Swapping residues in a minibinder against a viral ACB domain

The target is an ACB domain-containing protein from a viral metagenome.

Target sequence: MELNLEQQFQDYVALIKTKDPLPSDSDLLILYGLYKQSTQGDCNTPQPWSIQLAARARWDAWYKNYGMDRNVAMEKYIEKVNELMDEQNGGQ

Starting minibinder: MKKKLEAVLEYLSPEIIEALSNGDEKAIKEFIKFLAKNNISLDDLYNIAKEVFQELGDIELAIILLLLIKYLKKNYTEEEIEKGEPKFQ

This is the structural model for those sequences.
């Protein structure tokens, strides 16, 4: 059961790479945060100082999911990829 | 585009990636000079970020490149970037 969800998650990690145009930086940050929560659990690094730069943006995206169960994070990642792929296909 | 992708990947050591991610202004200006030396436009850099994500699967580096492109467009003129002469303003 856990193996099937993890396999589906990895399939969707591969699927989002086919998206053209590339997801926005904001959407990539959402995917990044859910990916980190799914694979590494709660954010365990110090908050970076700079608010406008990639280190802080990536940290914020990860920390936003603090406390989220890894399986829930995988499910939300899959949902986000589906949402983005529907936008590519015209949304309906 | 392969030559430009390879040049960027060779340039971006872990130390340089960290400095750019943290907004180190010296690292950003040196990166602008590097882009000009190699005739890498911001459009080229976007396509490199796309290849980094799609072909290499490196979402972290792709995000860094996309945010850096956004930062460069906001903080430098196209002429500064094209000529590799960041900031005397």

The structures here are all computed, so read every change in binding as a prediction rather than a measurement.

The first trial is G23T. The binder's Gly23 sits in a loop and only grazes the target's Leu53. Computed binding goes up sharply. Threonine rests against Leu53 and hydrogen bonds to the target's backbone at Ile51 and Leu53, while the neighboring binder residue Asn22 gains a hydrogen bond to the target's Gln52. A small side chain with a hydroxyl probably helps fasten the two loops together. The swap is carried forward.

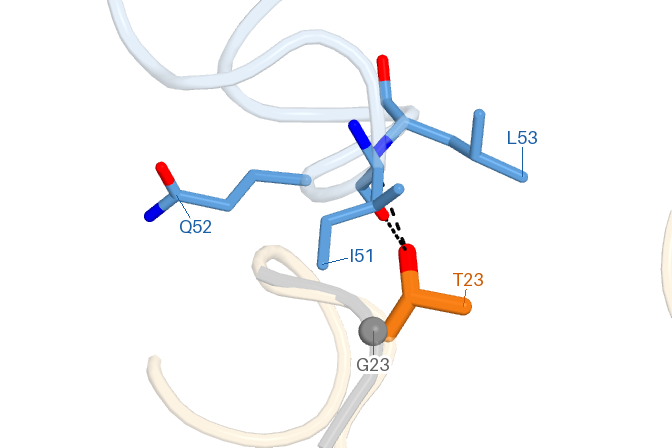
G23T beside the target's Ile51, Gln52 and Leu53, with the old residue in gray, the new one in orange and target residues in blue. Throughout, dashed lines are the polar contacts of just the one model drawn; only those that persist from model to model count as bonds in the text.

Next comes I59K, in the binder's fifth helix, where Ile59 lies against the target's Leu28 and Tyr32. The predicted effect is strongly negative compared with the best design so far. The binder can no longer be placed reliably on the target, likely because a charged lysine is a poor partner for this greasy patch.

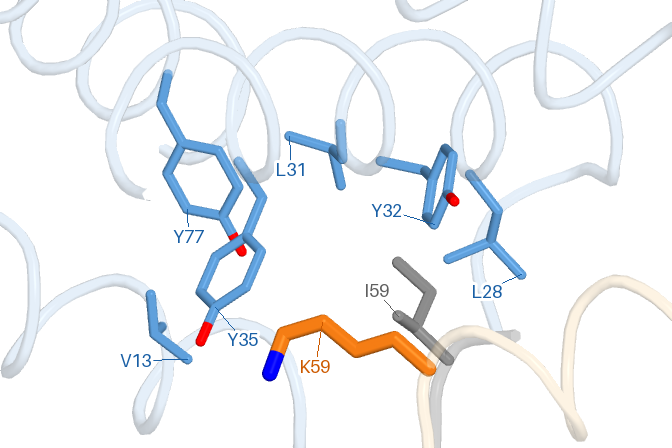
I59K with the target's Leu28, Leu31, Tyr32 and Tyr35 among the residues around it.

I64R changes an isoleucine in the same helix that leans on the target's Arg58. Computed binding goes down steeply, and the modeled complex becomes uncertain. Putting one positive charge beside another is a plausible cause.

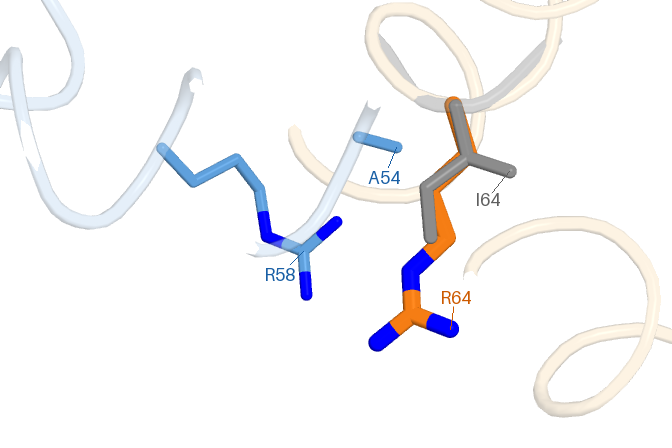
I64R near the target's Ala54 and Arg58.

N22T alters the binder's second helix, where Asn22 both touches the target's Gln52 and hydrogen bonds to it. This has a large negative predicted effect. Threonine still touches Gln52 but loses the bond, perhaps because its hydroxyl cannot reach as far as the asparagine amide.

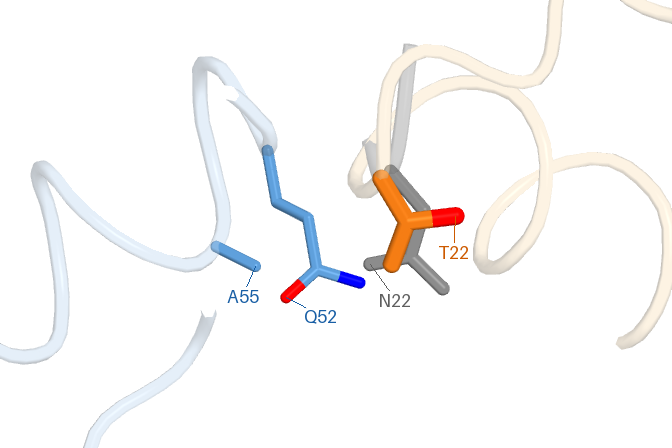
N22T next to the target's Gln52 and Ala55.

With I63F, the trial moves to a fifth-helix residue nestled among the target's Leu28, Leu29, Tyr32 and Arg58. Down goes computed binding, by a wide margin, and no dependable arrangement of the two proteins emerges. Phenylalanine is hydrophobic too, so the trouble is probably shape: its rigid ring may not fit the space isoleucine fills.

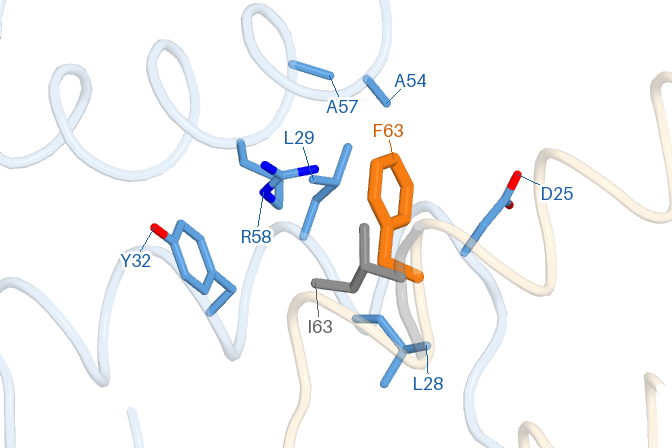
I63F among target residues including Leu28, Leu29, Tyr32 and Arg58.

L66G removes a side chain one turn along that helix, where the binder's Leu66 contacts the target's Leu22 and Asp25. The predicted effect is heavily negative, with the binder's position left in doubt. Glycine offers nothing to cover the target's leucine, and it also tends to loosen helices.

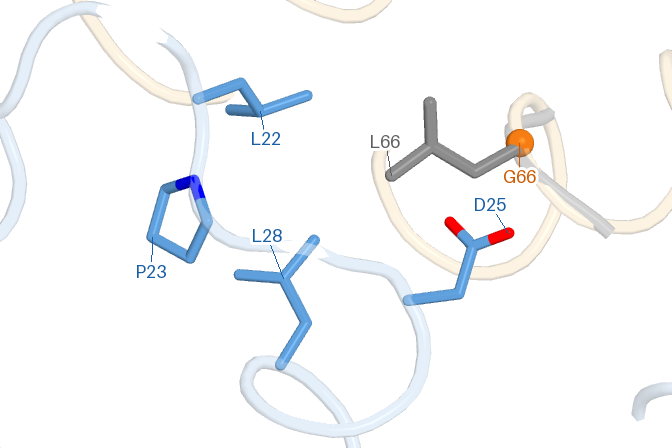
L66G facing the target's Leu22, Pro23, Asp25 and Leu28.

The next trial is a pair, S21A+K50L. In the second helix, the binder's Ser21 makes backbone hydrogen bonds with the target's Ala54 and Ala55 and also bonds to Arg58. In the fourth, Lys50 forms a salt bridge with the target's Asp20. Computed binding goes down a long way. Ala21 keeps the backbone bonds but loses Arg58, and Leu50 trades the salt bridge for contact with the target's Leu22. Either lost polar link could be responsible.

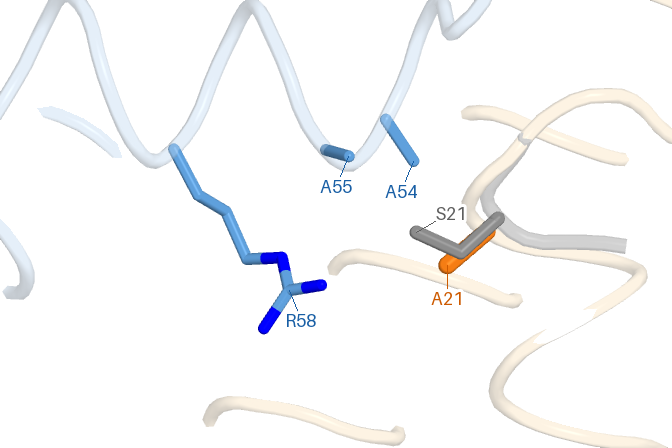
The S21A swap with the target's Ala54, Ala55 and Arg58.

T23I+K50R replaces the binder threonine that bonds to the target's Ile51 and Leu53 backbone, along with the lysine paired to Asp20. Together they have a strongly negative predicted effect. Arg50 preserves the salt bridge, whereas Ile23 touches Leu53 without either hydrogen bond, and the binder's Ser21 lets go of the target's Ala55 and Arg58. The missing hydroxyl is a reasonable suspect, though neither swap is tried alone.

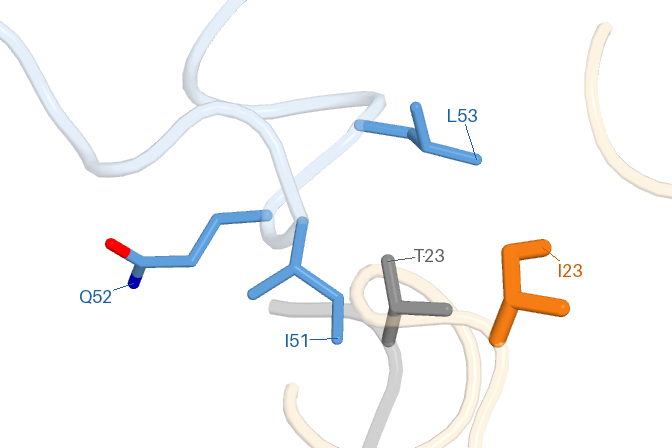
The T23I swap against the target's Ile51, Gln52 and Leu53.

E60A shortens a fifth-helix glutamate that lies against the target's Tyr32, hydrogen bonds to it and forms a salt bridge with Arg58. Computed binding goes down markedly. Alanine merely touches Arg58, and the binder's Ser21 again loses its bonds to Ala55 and Arg58. The glutamate seems to hold together a polar network extending beyond its own contacts.

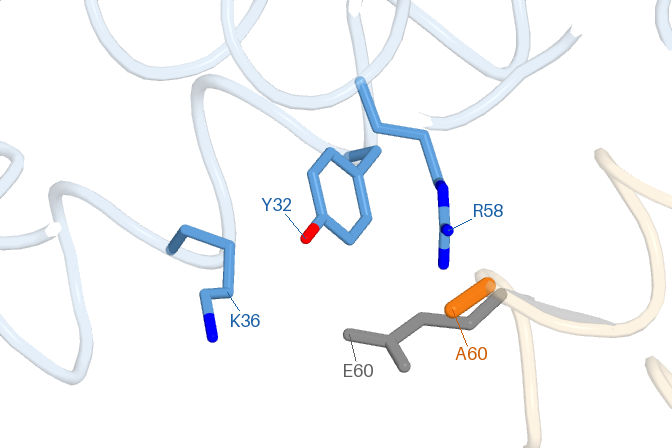
E60A with the target's Tyr32, Lys36 and Arg58.

K50Y+F53D changes two residues in the binder's fourth helix: Lys50, the partner of the target's Asp20, and Phe53, which sits among the target's Ile16, Lys17, Leu22 and Leu28. The predicted effect is negative and large, and the model finds no convincing fit. Tyrosine cannot form the salt bridge, and aspartate brings charge to a mostly hydrophobic site. Both may contribute.

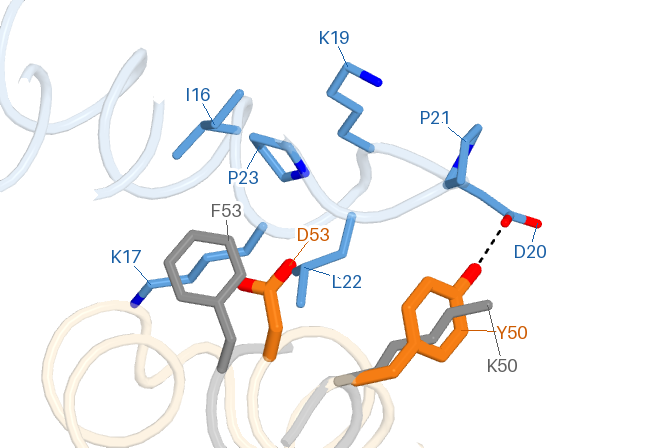
K50Y+F53D near target residues including Ile16, Lys17, Asp20 and Leu22.

F53R changes that phenylalanine alone, at the same site between the target's Ile16, Lys17, Leu22 and Leu28. Computed binding goes down sharply, again without a trustworthy complex. Arginine has bulk, but its charged tip is probably unwelcome among the hydrophobic side chains and beside Lys17.

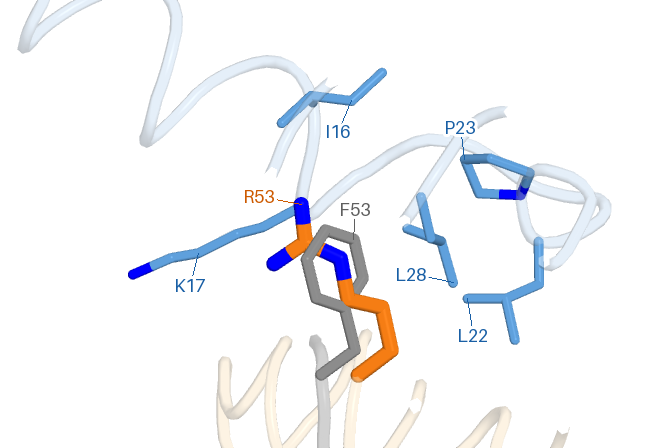
F53R with the target's Ile16, Lys17, Leu22, Pro23 and Leu28.

In L67Y, the outgoing fifth-helix leucine touches the target's Asp25 and Ala54. The predicted effect is positive. Tyrosine keeps both contacts and extends to the target's Leu29, Leu53 and Ala57. There appears to be spare room here that a broad ring can fill. The swap joins G23T in the best design so far.

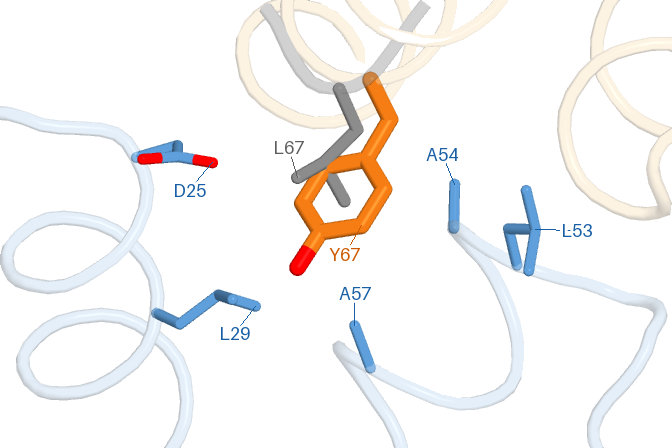
L67Y among the target's Asp25, Leu29, Leu53, Ala54 and Ala57.

N22Q lengthens the binder asparagine that touches and hydrogen bonds to the target's Gln52. Computed binding goes down, though less than it does with threonine. Glutamine retains both interactions, so the contacts do not explain the loss. Its extra flexibility may make the same bond costlier to hold.

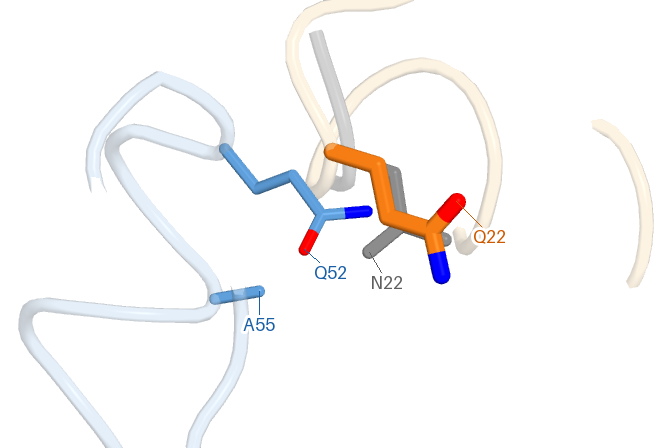
N22Q beside the target's Gln52 and Ala55.

F53M+L66Y swaps the binder phenylalanine that contacts the target's Ile16, Lys17, Leu22 and Leu28, plus the leucine that meets Leu22 and Asp25. The pair's predicted effect is strongly negative. Tyr66 keeps those two contacts, adds Leu28 and hydrogen bonds to the target's Pro23 backbone, but Met53 reaches only Leu22. The lost ring at position 53 may outweigh those gains, or the tyrosine may itself be too bulky.

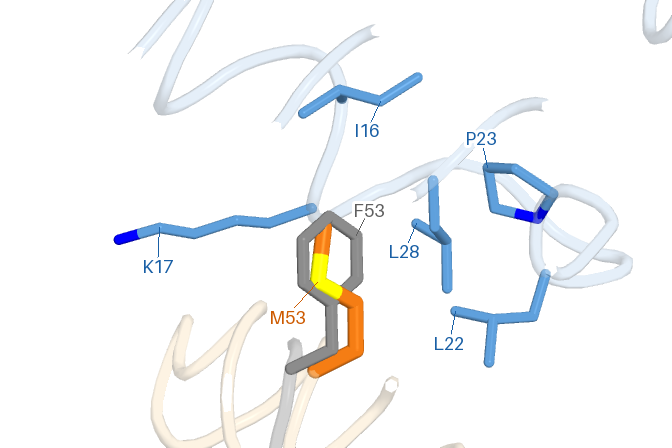
The F53M swap with the target's Ile16, Lys17, Leu22, Pro23 and Leu28.

L35Q+E51D involves the binder's Leu35, in the third helix, and Glu51, in the fourth, neither of which has lasting contact with the target. Computed binding goes up. The new residues also stay clear of the target, so contacts offer no explanation. An effect on the binder's own fold is possible, and the gain cannot be assigned to either swap. Both are kept.

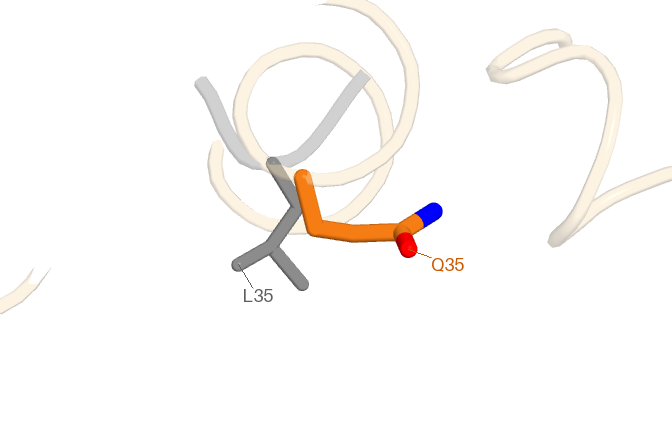
The L35Q swap, with no target residue close enough to draw.

F53M+L66S again replaces the binder's Phe53, with its contacts to the target's Ile16, Lys17, Leu22 and Leu28, and Leu66, which meets Leu22 and Asp25. The result is a large negative predicted effect. Met53 touches only Leu22, Ser66 just brushes Asp25, and the binder's Glu60 loses its salt bridge to the target's Arg58. Thinner hydrophobic cover on this side of the interface is the likely problem, with the blame not separable between the swaps.

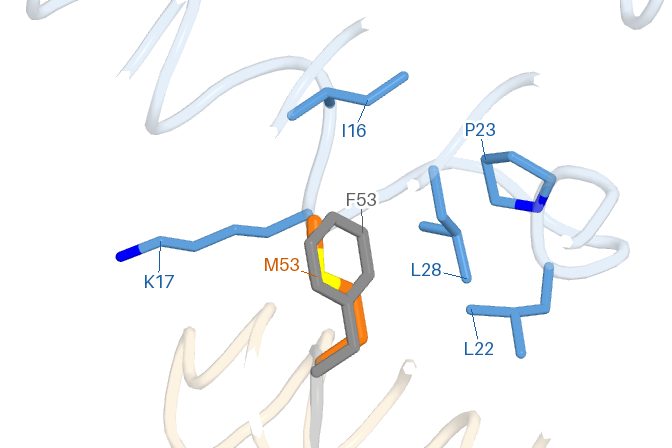
F53M, shown from this pair, near the target's Ile16, Lys17, Leu22, Pro23 and Leu28.

The best design overall carries G23T+L35Q+E51D+L67Y. Its predicted binding is far better than that of the starting minibinder, and its interface is modeled with confidence.

Final minibinder: MKKKLEAVLEYLSPEIIEALSNTDEKAIKEFIKFQAKNNISLDDLYNIAKDVFQELGDIELAIILLYLIKYLKKNYTEEEIEKGEPKFQ

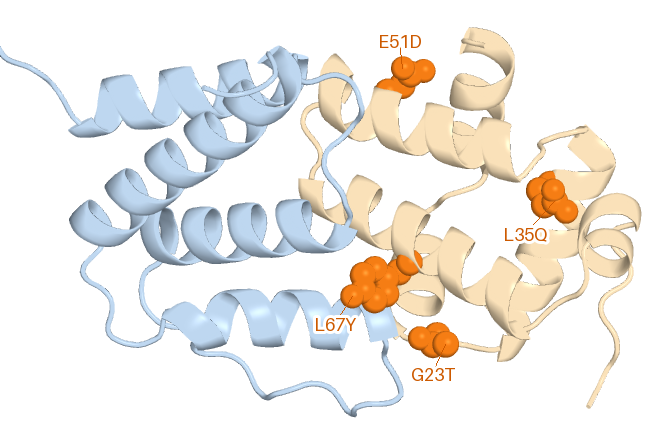
The whole final complex, with the target in pale blue, the binder in pale orange and the side chains that differ from the start as orange spheres.

The predictions favor a closely fitted hydrophobic center. On the binder, that means Phe53 against the target's Ile16, Leu22 and Leu28, Ile59 and Ile63 against Leu28 and Tyr32, Ile64 beside Arg58, and Leu66 over Leu22. Binder position 67 has room for more, and tyrosine there reaches the target's Leu29, Leu53 and Ala57.

Around that center, the models prefer specific polar partners: the binder's Thr23 for the target's Ile51 and Leu53 backbone, Asn22 for Gln52, and Glu60 for Tyr32 and Arg58. The binder's Ser21 and Lys50, paired with the target's Arg58 and Asp20, also look worth keeping, although they are only changed alongside other residues.

The predictions argue against positive charge at binder positions 53, 59 and 64, a bulky ring at 63, glycine at 66, and removing the side chains that make those polar bonds. They also favor caution with seemingly mild swaps, since even asparagine to glutamine at binder position 22 lowers computed binding.